The target is a two-domain glycosyltransferase from Gammaproteobacteria, possibly represented here by just one domain.

Target sequence: MSNRLSVVMIAKNAADLLPDCLGSVSWADEIIVLDSGSTDNTVELARGLGAQVYTHTDWRGYGIQRQRAQDYATGDWVFDDRYR

Starting antibody Fv, numbered sequentially along each chain: VH: QVQLVQSGAEVKKPGASVKVSCKASGYTFTSHLMHWVRQAPGQGLEWMGTIIPSTGLTNYAQKFQGRVSMTRDTSTSTVYMELSSLRYEDTAVYYCARDLGTKRSGSISPYFNALDYWGQGTLVTVSS VL: QSVLTQPASVSGSPGQSITISCTGTSSKILKNKPVSWYQQHPGKAPKLMIYENSKRPSGVSSRFSGSKSGNTASLTISGLQAEDEADYYCFSLVGFRTEVFGGGTKLTVL

Computed backbone of the complex, before any changes:
Amino acid sequence: MSNRLSVVMIAKNAADLLPDCLGSVSWADEIIVLDSGSTDNTVELARGLGAQVYTHTDWRGYGIQRQRAQDYATGDWVFDDRYR
Amino acid sequence: QVQLVQSGAEVKKPGASVKVSCKASGYTFTSHLMHWVRQAPGQGLEWMGTIIPSTGLTNYAQKFQGRVSMTRDTSTSTVYMELSSLRYEDTAVYYCARDLGTKRSGSISPYFNALDYWGQGTLVTVSS
Amino acid sequence: QSVLTQPASVSGSPGQSITISCTGTSSKILKNKPVSWYQQHPGKAPKLMIYENSKRPSGVSSRFSGSKSGNTASLTISGLQAEDEADYYCFSLVGFRTEVFGGGTKLTVL
């Protein structure tokens, strides 16, 4: 029986916020961070704090980026965290 | 050339702590994550945790939460792993290993979960 | 027990090809997860052979290849040589803050 929860979030240049954001959803079984082309430490922090990170720099709107992030999720339930 | 040089073998009693060091050279120390991995005699590899050298933030395997502490000193390019309340089953070779991915990955995708350079290993023996 | 299952041992003759599998114990554990592979000779530190499922680091022989289909990653060694006799481990981030090695596979070259 599996009731795994995935949290997905879109991020760009969110290094200052990311530790707190990941902490607030640390109960999730899986956290997907979709990086939209960060130039700060966003990707390093997300990887180092245990999230799965994917980069898509061809921005085509929040809806498309959100769908890209959700496509990586493997949980039975997916929570879309709108924090940066 | 990248090198990770670890401190020497240790013998400890149950209940003690051990602190293993790993000095990095040949690359920009703060540009790569560092992992600690152990291997008990005759057993497989076991991931213990990750430290972000630029910030000192850590991510520990649940099994070690509360007993492990990972720190770094950027002035000497050295990471440390301290394991407390040692038990006989903590007897293992402890490795530091560098993550292939770099912190400045803008349009270049970082390599995830790839440990490209390893220290020589530090044998920690827990015996009475 | 690891959530990544590998056969305990595999064997092959010089010149043959062999494949080592790494399968999640639940059906989605490795889906969309990058997998890396390590070779370890006795008494030595592990060596990275494959990363991101199928990429080879510089200096690794093209006899080593990797692939992944759904929940199973595979390491294939072609043109098997005596020096390939070693232990092999897969590794992945399988969940939040959950990085794991497979249990390991002993390769014997007969």

Every structure and binding verdict below comes from computation rather than experiment.

## Mutant 1

Heavy T55R/light G95P is a far poorer predicted binder than the starting design. Heavy T55 only grazes target L45, and light G95 brushes target D29, G50 and Q52. The mutant cannot be placed reliably on the target. A long charged side chain or a stiffened light-chain loop may fit badly, but their effects cannot be separated.

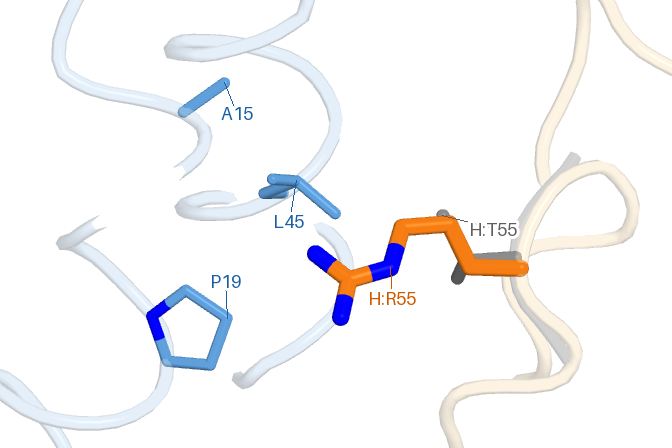
Heavy T55R laid onto the earlier pose, with the old side chain gray, the new one orange and target A15, P19 and L45 blue. Only one of the repeated predictions is pictured each time, with dashes for its possible hydrogen bonds; a bond that most other predictions lack is treated as absent in the text.

## Mutant 2

Heavy L33K/light N32F is far inferior to the start by the score. Heavy L33 rests against target R47 and G48, while light N32 hydrogen-bonds to target Y54 and the backbone of D71 and Y72. No dependable pose emerges for the mutant. Lysine would bring a positive charge beside target R47, and phenylalanine may be too bulky for the asparagine's site.

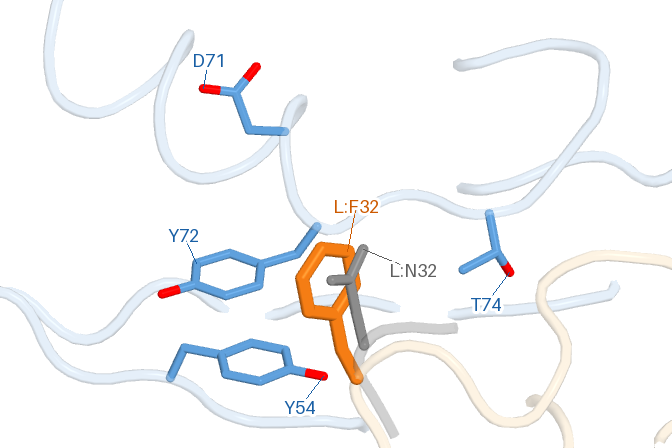
Light N32F with target Y54, D71, Y72 and T74.

## Mutant 3

Heavy S54H alone gives a much poorer predicted binder. The serine hydrogen-bonds to target E44, and with histidine the binding mode becomes uncertain. The ring plausibly needs more room than this site offers.

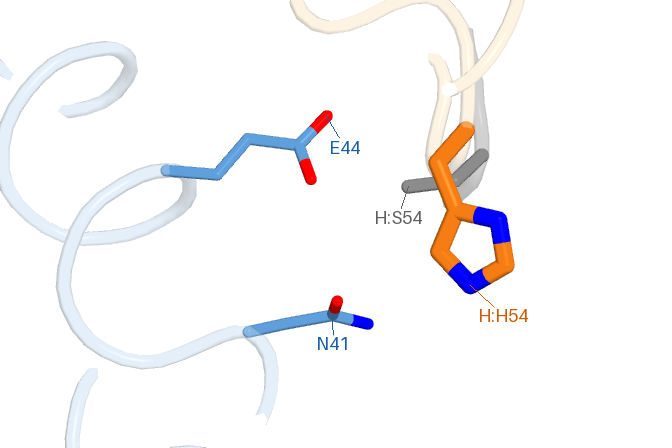
Heavy S54H beside target N41 and E44.

## Mutant 4

Heavy F112I/light K31Q scores about level with the start and is not kept. Heavy F112 lies against target R47 and V53, whereas isoleucine makes a backbone hydrogen bond to R47. Light Q31 meets target T74 as the lysine does, and light N32 loses its bond to target D71. Neither the ring nor the charge seems essential here.

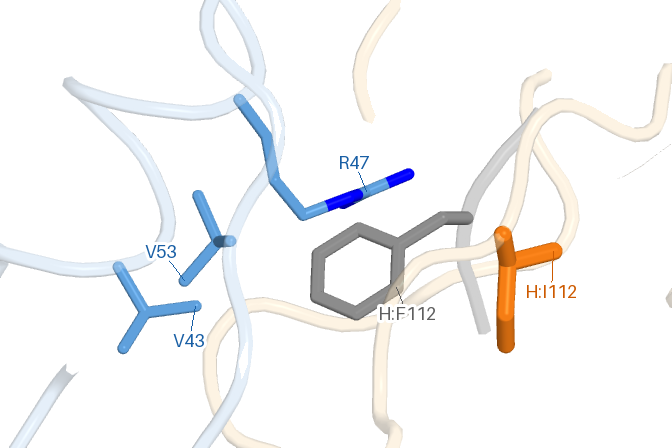
Heavy F112I near target V43, R47 and V53.

## Mutant 5

Heavy T102P is far superior by the score and becomes the running best. The threonine has no lasting target contact, but proline settles against target V43 and E44. Further along CDR-H3, heavy S107 and S109 gain backbone-to-backbone hydrogen bonds with target T57 and T55 respectively, and heavy I108 meets target H56. Heavy I52, S54 and K103 give up their contacts with target E44. Proline restricts the backbone, and probably favors a loop shape that pairs with the target's strand.

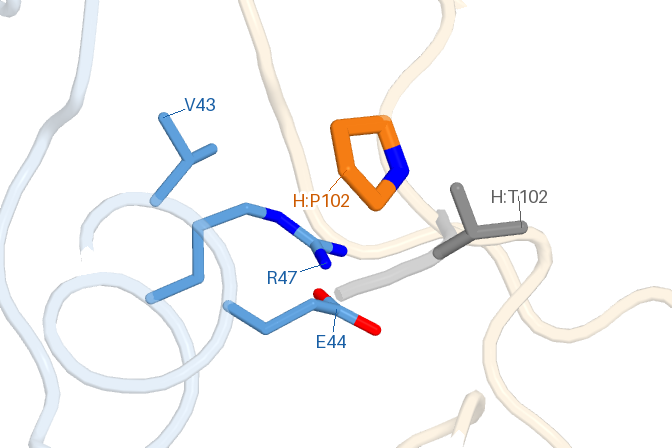
Heavy T102P with target V43, E44 and R47, the old binder laid onto the new pose.

## Mutant 6

Heavy R104Y/light R97K is a poorer predicted binder than the running best. Heavy R104 forms a salt bridge with target D35 and a hydrogen bond to the S38 backbone, while tyrosine finds no stable partner. Light K97 preserves the backbone bond with target G50, so the heavy substitution is the likelier cause. Heavy Y111 also loses its bond to target T55, and a new salt bridge from light E99 to target R47 does not make up the difference.

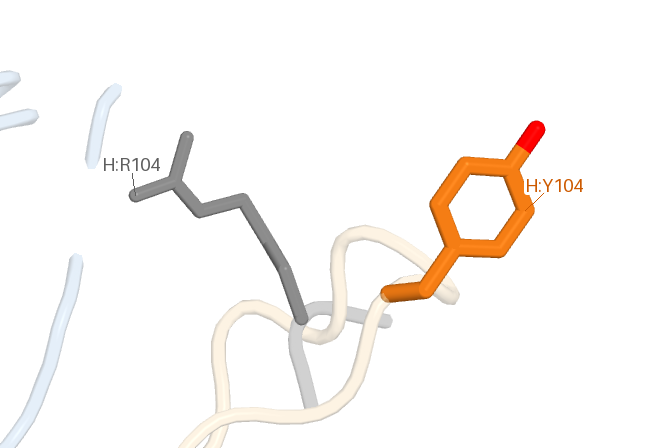
Heavy R104Y, the old binder laid onto the new pose, with no target residue near enough to draw.

## Mutant 7

With heavy G101R/R104G, the design is far inferior by the score. Heavy R101 only skims target R47, adding little over glycine, and heavy G104 trades the bonds to target D35 and S38 for a faint touch on D40. Heavy P102 also leaves target V43 and E44. Moving a glycine may reshape the loop, and an arginine near target R47 may be repelled.

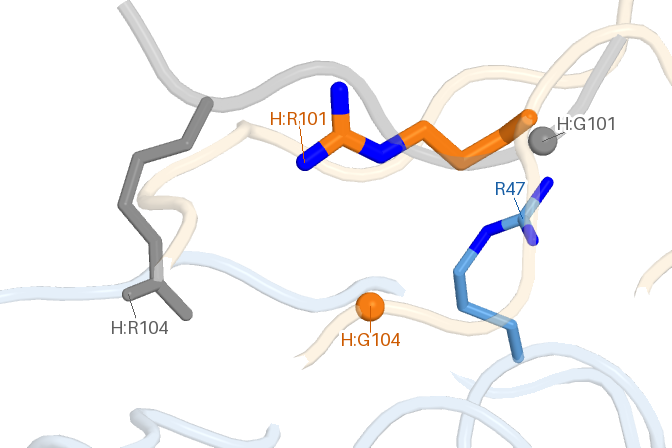
Heavy G101R/R104G with target R47, the old binder laid onto the new pose.

## Mutant 8

Heavy L33F yields a poorer predicted binder. Phenylalanine retains the leucine's contacts with target R47 and G48 and adds E44. However, heavy I52, L57 and P102 lose their packing against target L49, P19 and V43 respectively. The larger ring appears to gain its contact by displacing its neighbors.

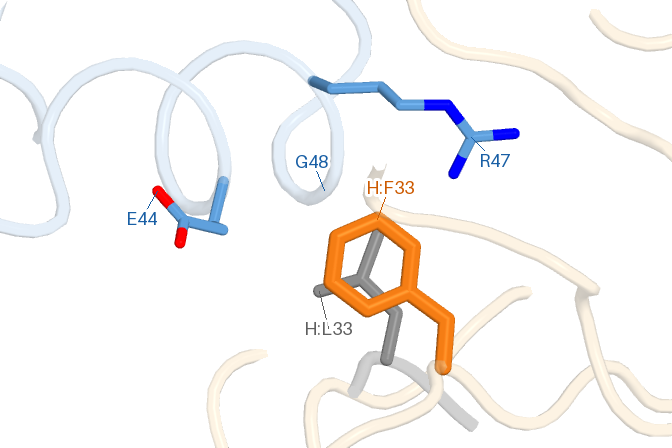
Heavy L33F against target E44, R47 and G48.

## Mutant 9

Heavy R104I/light F96L is far inferior to the running best by the score. Isoleucine cannot replace the arginine's polar bonds and holds no steady contact. Light F96 spans target S26, E30, I31, G50 and A51, whereas leucine keeps the backbone bond with target D29 and packs only there. Heavy Y111 also loses target V43 and T55 while gaining Q52. Both substitutions may contribute.

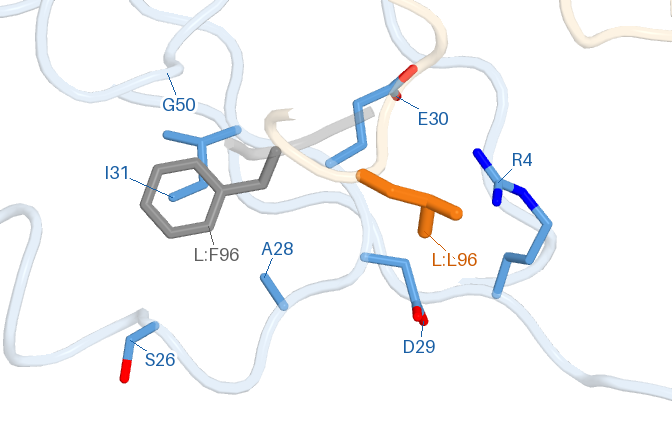
Light F96L among target S26, D29, E30, I31 and G50.

## Mutant 10

Heavy Y111H/light K33D is a much poorer predicted binder. In the running best, heavy Y111 lies across target V43, R47 and V53 to T55, and light K33 forms a salt bridge with target E30. The mutant has no trustworthy pose to compare. Aspartate would face the target's glutamate with a like charge, a plausible cause that this pair alone cannot establish.

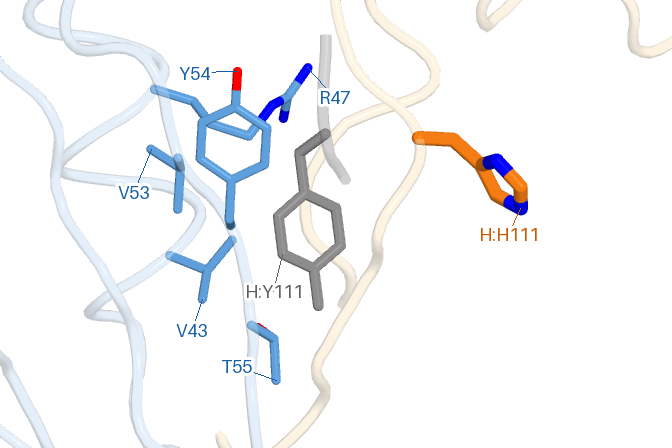
Heavy Y111H laid onto the earlier pose, with target V43, R47, V53, Y54 and T55.

## Mutant 11

Heavy S107P/Y111H is superior by the score, and both substitutions carry forward. Heavy P107 keeps the backbone pairing with target T57 and adds another hydrogen bond to it. Histidine reproduces the tyrosine's contacts, including the bonds to target V53 and T55. Further loop stiffening may help, though neither substitution is tested alone. Histidine's acceptance here points to light K33D as the likely problem in mutant 10.

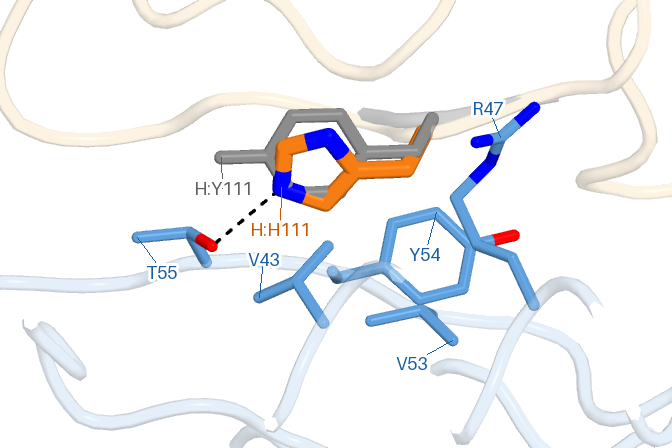
Heavy Y111H with target V43, R47, V53, Y54 and T55.

## Mutant 12

Heavy R104K/light N32S leaves the score essentially unchanged, and the running best stands. Lysine retains the bond to the target S38 backbone but drops the contacts with D35, G37 and T55. Light S32 keeps its backbone bond to target Y54 and loses Y72, while light K31 gains a bond to target A73. The salt bridge to target D35 therefore looks dispensable.

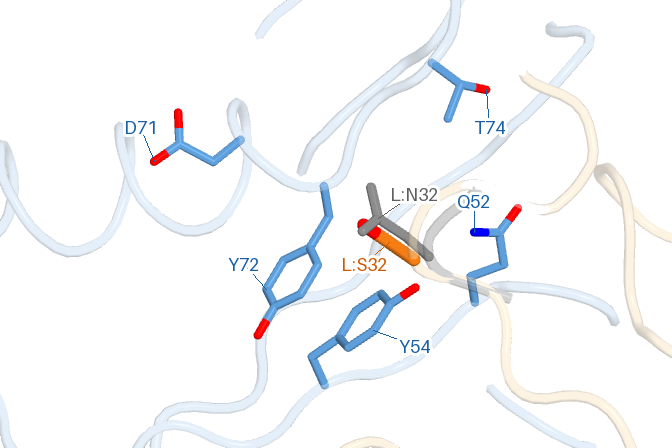
Light N32S near target Q52, Y54, D71, Y72 and T74.

## Mutant 13

Light N32G/F96H makes a poorer predicted binder. Glycine retains only the backbone bond to target Y54, like the tolerated serine. Histidine bonds to the backbone of target S26 and A28 and touches D29, but lacks the phenylalanine's broad packing and backbone pairing. Heavy R104 also lets go of target D35 and G37. The smaller, polar ring is a reasonable suspect, although glycine's flexibility could matter too.

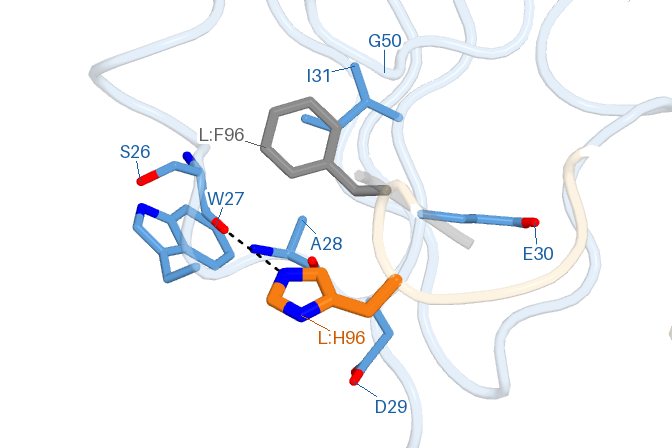
Light F96H among target S26, A28, D29, E30, I31 and G50.

## Mutant 14

Heavy N113P/light I29L is a better predicted binder and takes over as the running best. Proline gives up the asparagine's hydrogen bond to target R47 and scarcely reaches that residue. Next to it, a backbone bond to target R47 passes from heavy F112 to heavy H111, and F112 gains packing against target Q52 and Y54. Light position 29 has no persistent target contact before or after. A rearranged CDR-H3 may explain the gain, but an indirect light-chain effect remains possible.

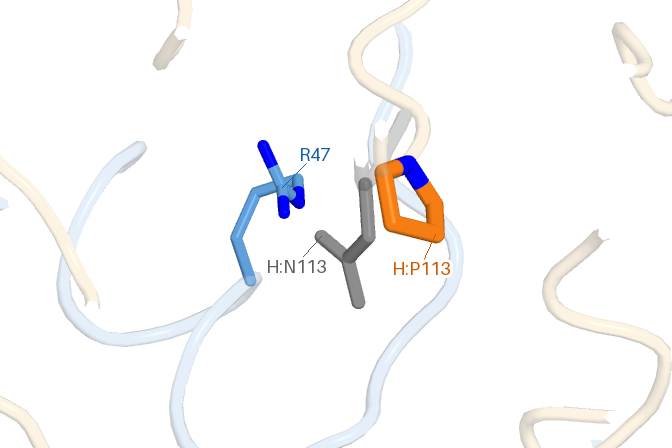
Heavy N113P beside target R47.

## Mutant 15

Light F96Y is on a par with the running best by the score and is not adopted. Tyrosine preserves the backbone bond with target D29 and the packing against S26, E30, I31 and G50, missing only A51. The site appears to suit a six-membered aromatic ring with or without a hydroxyl.

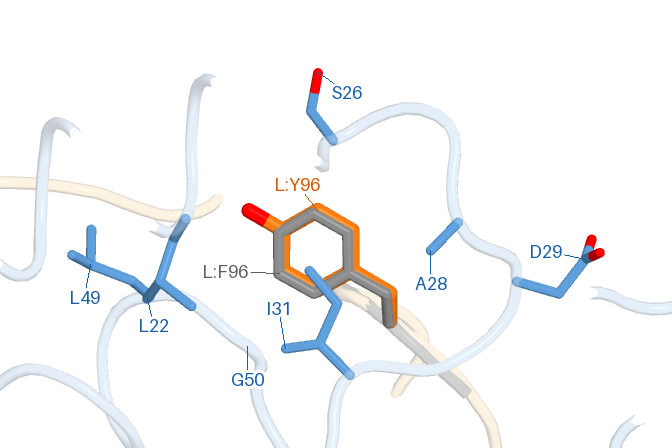
Light F96Y with target S26, D29, I31 and G50.

## Mutant 16

Predicted binding is about the same with heavy R104K/I108L, so neither is kept. Leucine meets target H56 just as isoleucine does. Lysine loses the arginine's contacts with target G37, S38 and T55, and heavy H111 stops packing against T55. Since these losses cost little, direct contacts alone do not explain why the mutants lacking a positive charge at heavy 104 fare worse.

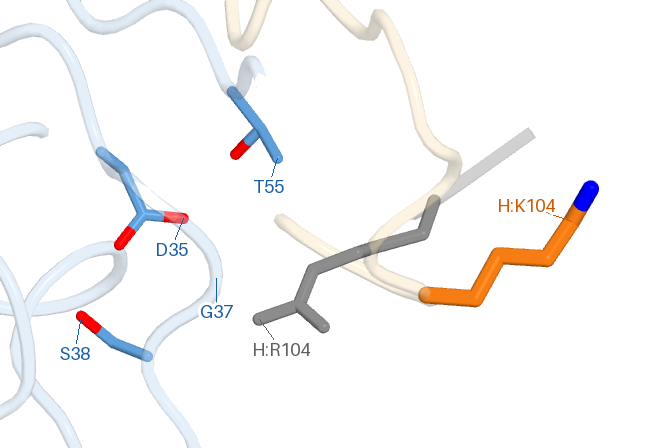
Heavy R104K near target D35, G37, S38 and T55.

## Mutant 17

Heavy P110N/light L29V is neither superior nor inferior by the score, and the running best stays. Asparagine lies against target Y54 as proline does, and light position 29 still makes no steady contact. Small shifts elsewhere, including heavy L33 reaching target E44 and heavy R104 leaving target T55, have no evident net effect.

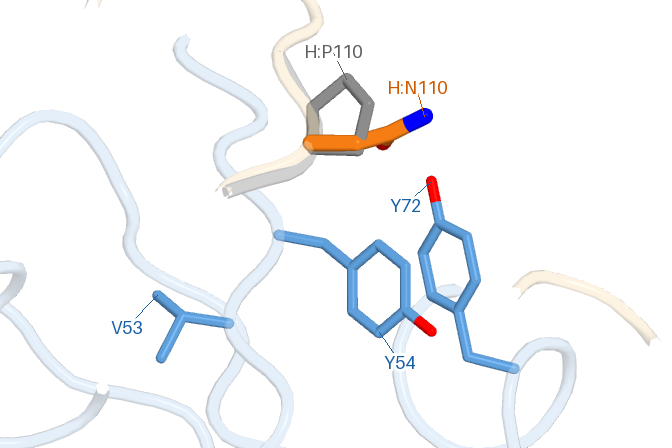
Heavy P110N with target V53, Y54 and Y72.

## The overall best

Mutant 14 is the overall best, carrying heavy T102P/S107P/Y111H/N113P and light I29L. It is a far better predicted binder than the start, and its interface is modelled with confidence.

Final sequence: VH: QVQLVQSGAEVKKPGASVKVSCKASGYTFTSHLMHWVRQAPGQGLEWMGTIIPSTGLTNYAQKFQGRVSMTRDTSTSTVYMELSSLRYEDTAVYYCARDLGPKRSGPISPHFPALDYWGQGTLVTVSS VL: QSVLTQPASVSGSPGQSITISCTGTSSKLLKNKPVSWYQQHPGKAPKLMIYENSKRPSGVSSRFSGSKSGNTASLTISGLQAEDEADYYCFSLVGFRTEVFGGGTKLTVL

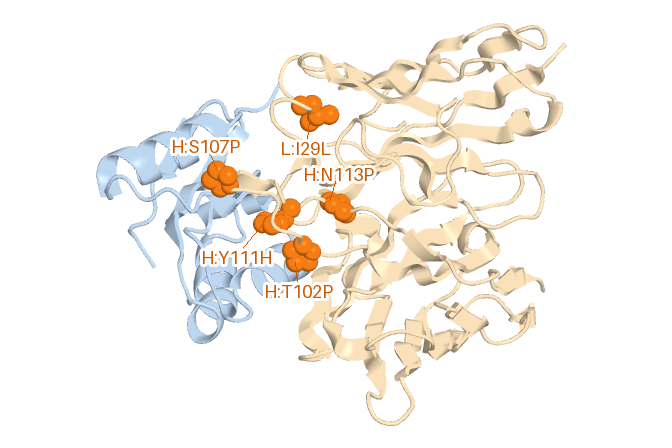
The final complex, with the target pale blue, the binder pale orange and side chains that differ from the start as orange spheres.

## What this target wants

The predictions favor a CDR-H3 that runs along target V53 to T57, with backbone hydrogen bonds from heavy 107, 109 and 111. Proline at heavy 102, against target V43, is the only substitution shown to help by itself. Prolines at heavy 107 and 113 belong to improving pairs. Heavy 111 suits histidine or tyrosine, which pack between the target's helix and strand and bond to T55.

Around this loop, the models prefer leucine at heavy 33 against target R47 and G48, and phenylalanine or tyrosine at light 96 against target I31 and G50. The best design retains salt bridges from heavy D99 to target R47 and from light K33 to target E30. Arginine or lysine serves at heavy 104, and asparagine or serine at light 32, whose backbone bonds to target Y54.

The predictions argue against bulky rings at heavy 33 and, in the starting pose, heavy 54. Less certainly, because these changes come in pairs, they disfavor an acid at light 33, leucine or histidine at light 96, an uncharged heavy 104, and new positive charge beside target R47.